Student: The target is an ArsR family transcriptional regulator from Actinomycetes, possibly just one domain. Its sequence is: MTAATPFGPREFQLVLLRRMADHQPDLVEDARRELSATLAEMREANRRWQAMVRAPRGRGSLRRYRSVLGEPETSLRRTVGDLECDALLWPVPLWPELRFEVMAGPGGAVWNEWLVRAPGAPAPALRTLGDLRPWSCTVDEVARAFAPARPMEGSAPTRWALAITAPATAQDSARATAQDSGPAASQGSATAAAPAAGEPRIAEFTWGLFQRLLPR

The binder is a nanobody, numbered sequentially along its chain, and starts as: QVQLVESGGGLVQAGDSLRLSCAASGRIFSNYIMAWFRQAPGKEREFVAAIFWADGTTYYADSVRGRFTISKDNAKNTVNLRMNSLKSEDTAIYYCAALRVGFQLGLTPDQEYLYWGQGTQVTVSS

Predicted starting complex, target first:
Amino acid sequence: MTAATPFGPREFQLVLLRRMADHQPDLVEDARRELSATLAEMREANRRWQAMVRAPRGRGSLRRYRSVLGEPETSLRRTVGDLECDALLWPVPLWPELRFEVMAGPGGAVWNEWLVRAPGAPAPALRTLGDLRPWSCTVDEVARAFAPARPMEGSAPTRWALAITAPATAQDSARATAQDSGPAASQGSATAAAPAAGEPRIAEFTWGLFQRLLPR
Amino acid sequence: QVQLVESGGGLVQAGDSLRLSCAASGRIFSNYIMAWFRQAPGKEREFVAAIFWADGTTYYADSVRGRFTISKDNAKNTVNLRMNSLKSEDTAIYYCAALRVGFQLGLTPDQEYLYWGQGTQVTVSS
């Protein structure tokens, strides 16, 4: 029942997971099993999604999301730079505290598509780099917590990266565990000077959801 | 990383036309907004025009609507500003700027455009 099977929220979650496998293969496998989906089903969901994305004219627009996900749970007005757009939000059962956000311009064209914190849901407490756990936070939350954050080039439209700097003093105050004399202690050696330029890191995101932290 | 370089500025007379170009290096994703700003001597930098990279949707400041046209060329990775019916009030340094939609959510409005060019001078004599 492949070509006649409706494409719905389950298949869309498989699409989201498919693009995370490069970074978090074990978490993707666990989530795939939670959805009771085979690897073949995940590949097929991604194939069908890509066909919809490549469809000519308006089918690459907001209508694609409505046909797959139904009516949005919430609609918000947003300003991006000097432009206005709508943000439409859908639940994603794999991540109950998140929403899939589609930002649409005046003509209904998709301007952005990613995972965000659900309105009213508490944001995670992000004080040190150790608080950054796979799938626990979003681009906006990391950018706020480790300001100033610098956007980095991404390899694909679904990937974001931020160059961030840990607050070395906060990281030192939170007590380096077994790393007092190691390379983290070298970062702590900046205590004789302003440690605001702590060791830079690259936070990587897929669909706006945090995947991993890399050294610079 | 996106790097932006403006060109095409110069000295012209009121009523003339001029075309500015902004060459972008690096990957411009479909969800980028490219914009032109300007700053006259002694004034704050002000918005002129913007274009959404993927679909070409445009927006103009009221002071330039109908006279200026923003456009893009995907093959050359450029954003252009055609300025017609120039006035002395259009004299300014013109800056190209870019943001990727999404990153603005964690920043104040004055920090939303993360990439800026060096600017190109436009002088309109009467």

Where does it sit?

Tutor: Across the target's Val80 to Leu83, the strand carrying Trp111 and Asn112, and the stretch from Pro151 to Leu162. All structures and binding changes here are computed, not measured. The best design so far is the baseline, and each new design builds on it.

Student: Take binder mutations Phe52→Arg and Arg100→Asn. Phe52, in CDR2, rests on target Trp111. Arg100, in CDR3, lies against target Trp160 and hydrogen-bonds to the backbone of Pro157 and Arg159. Is predicted binding lower or higher?

Tutor: Lower. The nanobody repositions, Arg52 only grazes the target, and Asn100 finds no steady partner. Asparagine is probably too short to replace arginine, though either mutation could be responsible.

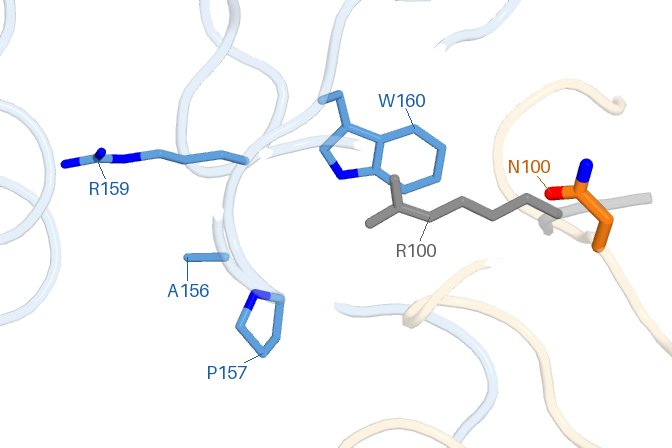
Arg100→Asn near target Pro157, Arg159 and Trp160, with the old side chain gray, the new one orange and target residues blue. Here and below, any dashes link polar atoms that lie close in one sampled model; only those that persist from model to model count as bonds in the text.

Student: How does Arg100→Gln alone, at that same backbone-binding position, change predicted affinity?

Tutor: It probably leaves it about unchanged, so the baseline stays. Gln100 loses the hydrogen bonds but lies against target Pro151 and Trp160, which may compensate here.

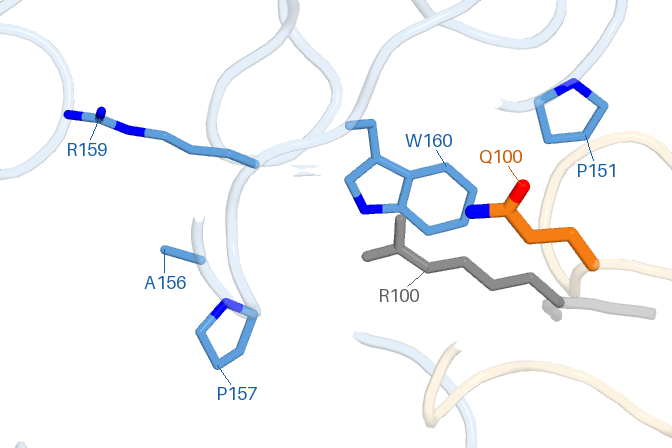
Arg100→Gln near target Pro151, Pro157 and Trp160.

Student: Asn31, in CDR1, hydrogen-bonds to target Asn112. Does Asn31→Phe, with Phe52→Glu beside target Trp111, favour binding?

Tutor: It strongly disfavours predicted binding. No reliable arrangement emerges, so there are no new contacts to read. Losing a polar partner and putting charge beside an aromatic ring could both hurt.

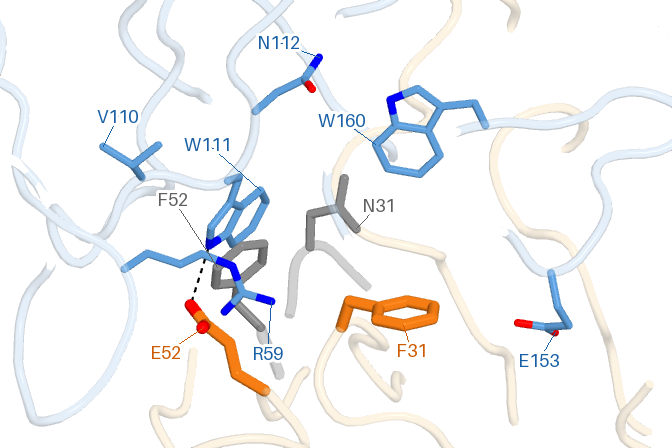
Asn31→Phe and Phe52→Glu near target Trp111 and Asn112.

Student: In CDR1, Phe29 covers target Gly154, Ala156 and Pro157, and Ile33 meets Val80 and Leu83. Where does a design with Phe29→Leu, Ile33→Leu and Phe52→Ser stand?

Tutor: Far behind the baseline in predicted binding, and its placement is uncertain. Removing two aromatic rings may sacrifice too much nonpolar surface, but the mutations can't be separated.

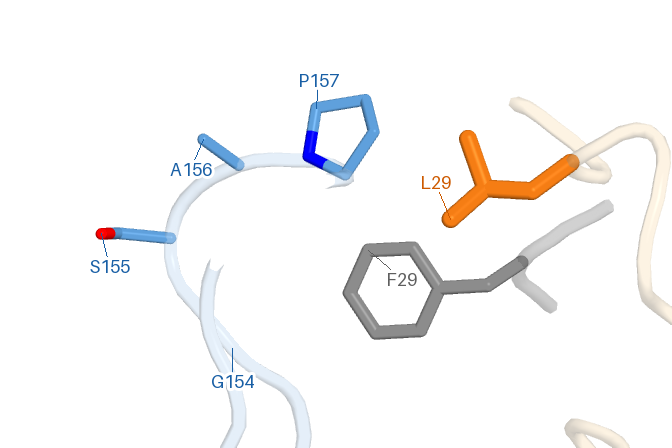
Phe29→Leu near target Gly154, Ala156 and Pro157.

Student: Next are Ile33→Thr, Gly102→Asn and Phe103→Thr. In CDR3, Gly102 skims target Asn112 and Trp114, while Phe103 nestles among Val139, Pro151, Trp160 and Leu162. How does binding shift, if at all?

Tutor: Downward, by prediction, and the binder sits differently. Asn102 reaches target Trp114 and Trp160, but Thr33 makes only glancing contact and Thr103 nothing lasting. Threonine seems too small and polar for that hydrophobic patch.

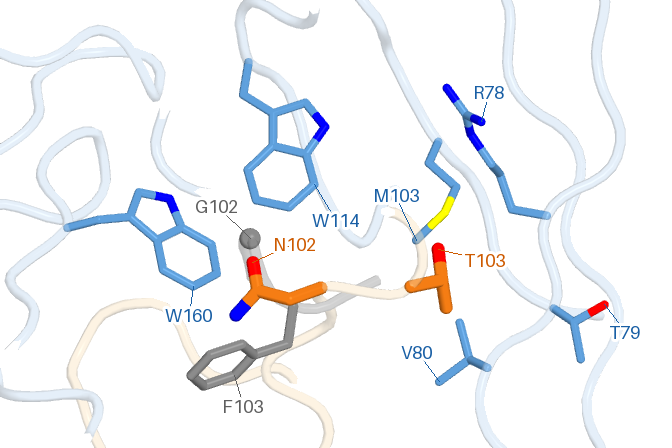
Phe103→Thr and Gly102→Asn, with the old binder overlaid on the new pose and target Val80, Met103, Trp114 and Trp160 drawn.

Student: Leu105, in CDR3, brushes target Asp140 and Arg144. Is predicted binding lower or higher after Leu105→Trp with Asn31→Asp and Phe103→Met?

Tutor: Lower. Trp105 takes over Phe103's patch, Met103 keeps only target Trp160, and Asp31 has no stable partner. The binder moves, and Phe52 leaves target Trp111. Filling one patch apparently doesn't offset the losses elsewhere.

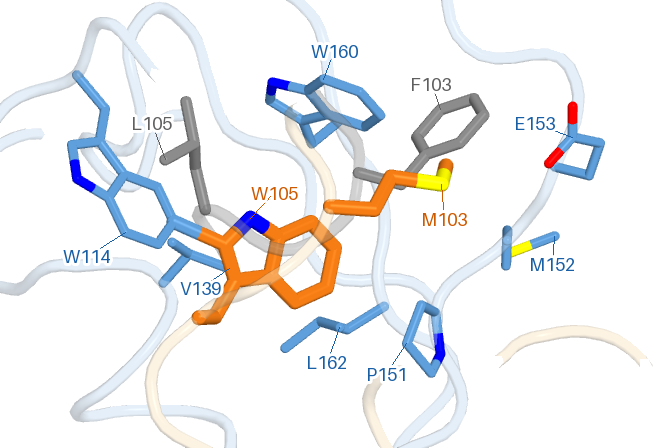
Leu105→Trp and Phe103→Met, with the old binder overlaid on the new pose, near target Val139, Pro151, Trp160 and Leu162.

Student: Asp55, in CDR2, hydrogen-bonds to target Trp111, which Phe52 also touches. How do Phe52→Tyr and Asp55→Asn change affinity?

Tutor: They are predicted to lower it sharply, leaving no dependable model of the complex. Both look conservative, so this corner may be sensitive to an added hydroxyl or a lost charge.

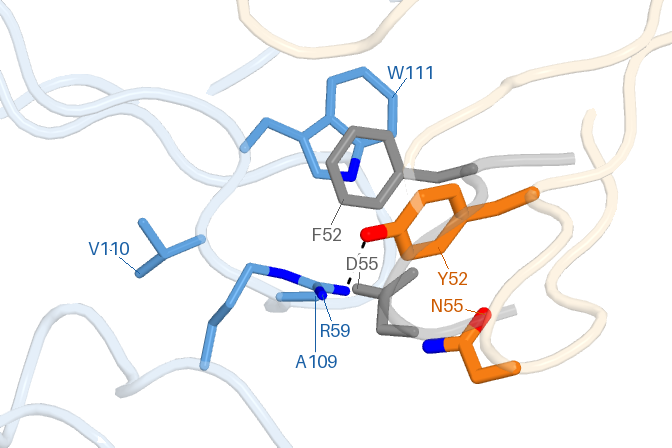
Phe52→Tyr and Asp55→Asn near target Ala109, Val110 and Trp111.

Student: Leu114, in CDR3, touches target Pro151. Does Leu114→Trp, with Phe103→Leu in the hydrophobic patch, favour binding?

Tutor: It favours predicted binding, and both mutations enter the baseline. Leu103 meets target Val139 and Asp140, while Trp114 spans Pro151 and Trp160, perhaps covering what the phenylalanine vacates. Binder Tyr32 and Tyr115 also gain hydrogen bonds to target Glu153.

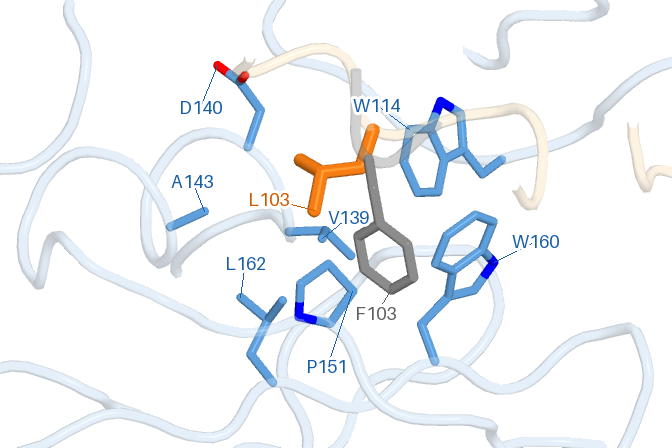
Phe103→Leu near target Val139, Asp140, Trp160 and Leu162.

Student: Binder Glu112, in CDR3, hydrogen-bonds to the backbone of target Gly81. Where does Glu112→Met with Arg100→Gln and Leu103→Phe stand?

Tutor: Behind the baseline, as predicted binding goes. Phe103 reaches target Val139 and Trp160, but Gln100 and Met112 hardly engage, and CDR1 loses its hold on Ala156, Pro157 and Asn112. The missing backbone hydrogen bonds are a plausible cause.

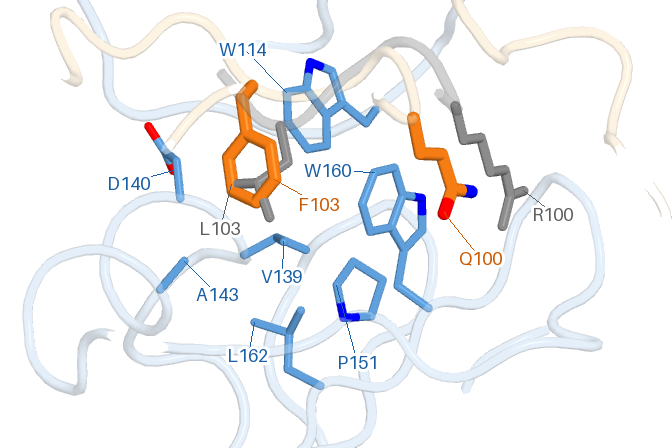
Leu103→Phe and Arg100→Gln near target Val139, Pro151 and Trp160.

Student: Val101, in CDR3, sits against target Val80, Trp111 and Asn112. How does binding shift with Val101→Ala and Phe52→Arg?

Tutor: Steeply downward in the prediction, with no trustworthy placement. Both mutations strip nonpolar surface from around target Trp111, which may explain it.

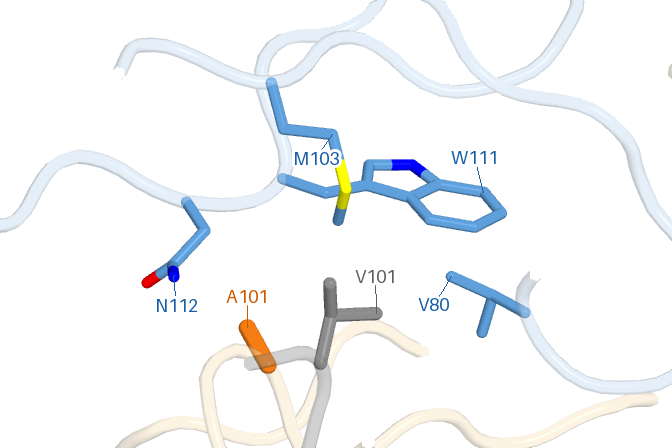
Val101→Ala near target Val80, Met103, Trp111 and Asn112.

Student: Now Asp55→Ile, Tyr59→Arg and Tyr115→His. In this baseline, Asp55 grazes target Ala109 and Trp111, Tyr59 in CDR2 lies over Asp82 and Leu83, and Tyr115 hydrogen-bonds to Glu153. Is predicted binding lower or higher?

Tutor: Lower. Arg59 keeps target Asp82 but loses Leu83, while Ile55 and His115 make only faint contact. New hydrogen bonds form elsewhere, but seemingly don't repay losing those from binder Tyr32 and Tyr115 to Glu153.

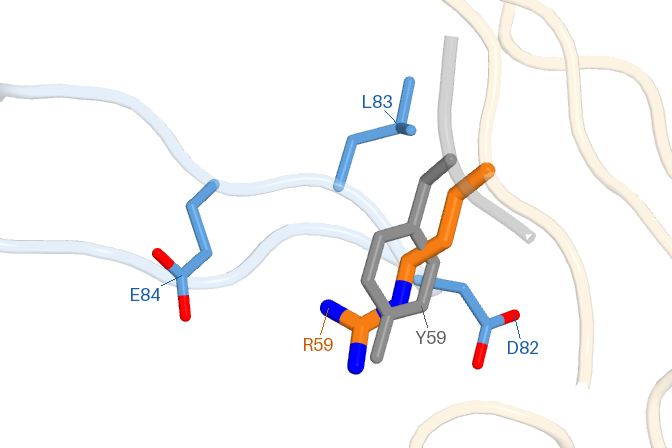
Tyr59→Arg near target Asp82, Leu83 and Glu84.

Student: Phe29 now touches target Glu153, Ala156 and Pro157. How does Phe29→Tyr, with Val101→Ile beside target Trp111 and Leu103→Phe beside Val139, change affinity?

Tutor: It probably raises it, and this predicted gain carries all three into the baseline. Tyr29 keeps target Ala156 and Pro157, Ile101 adds Met103, and Phe103 reaches Trp160 and Leu162 alongside Val139. Fuller hydrophobic packing is a likely reason, though no mutation earns sole credit.

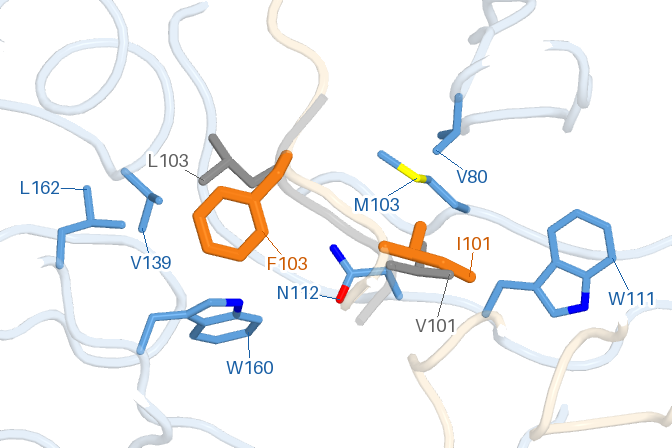
Leu103→Phe and Val101→Ile near target Met103, Trp111, Val139, Trp160 and Leu162.

Student: Gln104, in CDR3, leans on target Val80. Does Gln104→Phe, with Arg100→Asn and Glu112→Ser at the backbone-binding positions, favour binding?

Tutor: It heavily disfavours predicted binding. Phe104 meets target Thr79 and Val80, but the shorter Asn100 and Ser112 lose their hydrogen bonds. The binder moves and Tyr29 leaves its loop, suggesting those bonds help hold it in place.

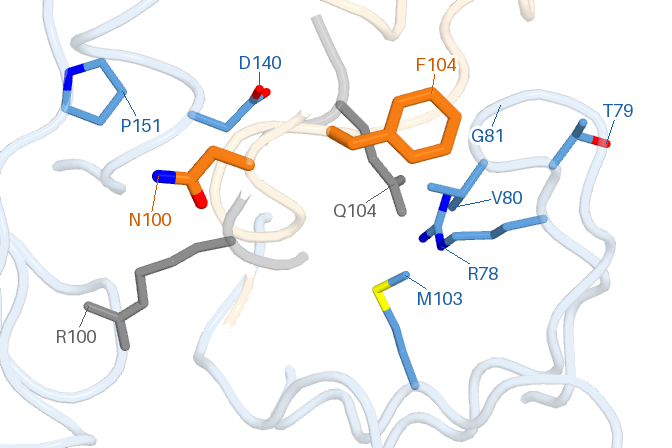
Gln104→Phe and Arg100→Asn near target Thr79, Val80 and Pro151.

Student: Consider Ile101→Gly, Gly102→Pro and Phe103→Gly. The outer two fill the patches by target Trp111 and Trp160, while Gly102 skims Asn112 and Trp114. Where does this design stand?

Tutor: Far behind in predicted binding. Pro102 touches target Met103 and Asn112, but the glycines contribute almost nothing. They have no side chains to bury, and proline may also distort the loop.

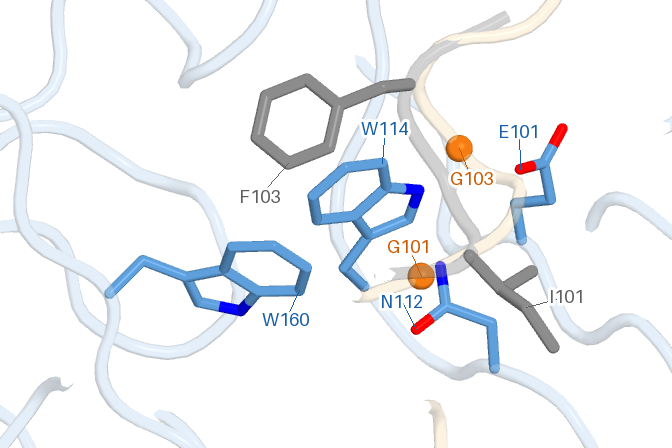
Phe103→Gly and Ile101→Gly, with the old binder overlaid on the new pose, near target Asn112, Trp114 and Trp160.

Student: Arg100 still grips the target's backbone and lies against Trp160. How does binding shift with Arg100→Gln alone on this baseline?

Tutor: Sharply downward, in the prediction. Gln100 keeps only target Pro151, while binder Tyr29 and Asn31 lose their loop contacts and hydrogen bond, respectively. In the starting design, glutamine also reached Trp160 and was tolerated, so its cost seems to depend on its neighbours.

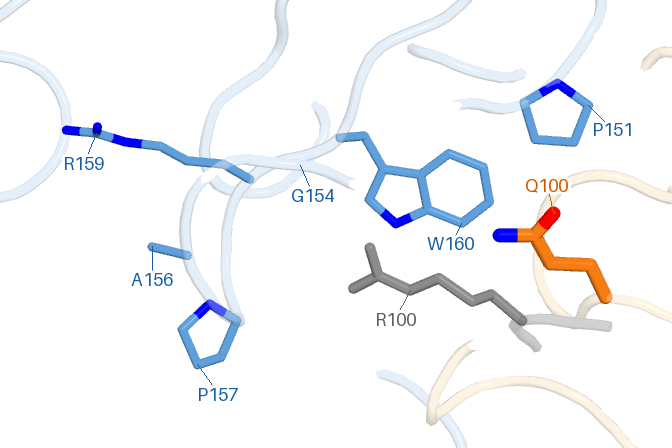
Arg100→Gln near target Pro151, Pro157, Arg159 and Trp160.

Student: Binder Trp114 now contacts target Ala149, Arg150, Pro151 and Leu162. Is predicted binding lower or higher after Trp114→Ile?

Tutor: Higher, making this the baseline. Ile114 sits against target Pro151 and Met152, and binder Tyr115 adds packing against Glu153. With Phe103 restored, a compact side chain may fit better here, though the contacts alone don't settle it.

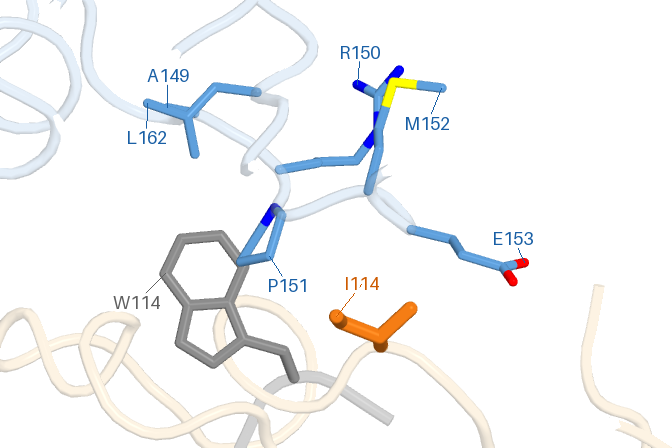
Trp114→Ile near target Arg150, Pro151, Met152 and Leu162.

Student: Tyr29 rests on target Ala156 and Pro157, and Leu107, in CDR3, just brushes Ala149. How do Tyr29→Phe and Leu107→Arg change affinity?

Tutor: They are predicted to lower it greatly. Phe29 keeps the same partners and Arg107 finds no consistent one, so the contacts don't explain the drop. Either the lost hydroxyl or the new charge could matter.

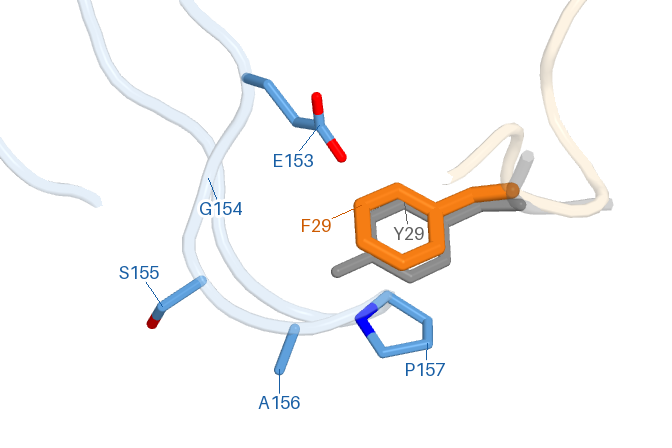
Tyr29→Phe near target Glu153, Ala156 and Pro157.

Student: Which design is best overall?

Tutor: The one produced by Trp114→Ile. It differs from the start by Phe29→Tyr, Val101→Ile and Leu114→Ile, has a confidently modelled interface, and is predicted to bind far better. Its sequence is: QVQLVESGGGLVQAGDSLRLSCAASGRIYSNYIMAWFRQAPGKEREFVAAIFWADGTTYYADSVRGRFTISKDNAKNTVNLRMNSLKSEDTAIYYCAALRIGFQLGLTPDQEYIYWGQGTQVTVSS

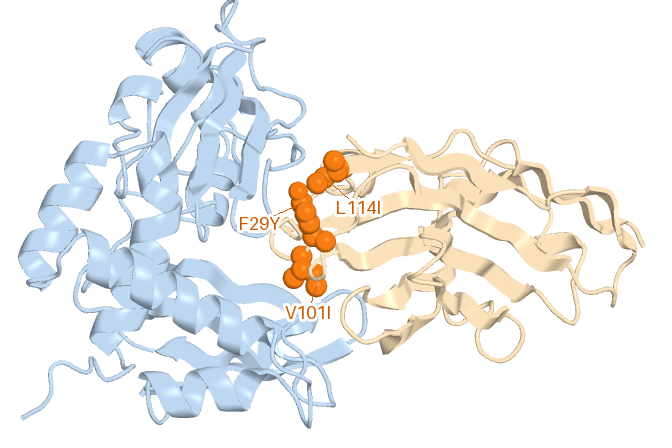
The final complex, with the target pale blue, the binder pale orange and side chains that differ from the start as orange spheres.

Student: So what does this target want from a binder?

Tutor: The predictions favour a hydrophobic CDR3 core: Ile101 against target Met103 and Trp111, Phe103 among Val139, Pro151, Trp160 and Leu162, and compact Ile114 on Pro151 and Met152. They favour Arg100 for reaching the target backbone around Pro157, and aromatic rings at binder 29, 52 and 59, facing target Pro157, Trp111 and Leu83 respectively. Binder Asn31, Asp55 and Tyr115 supply hydrogen bonds to target Asn112, Trp111 and Glu153.

They argue against shortening Arg100, placing tiny or polar residues at binder 101 and 103, or replacing Phe52. Most of those warnings come from combined mutations, so they are firmer about regions than about individual residues.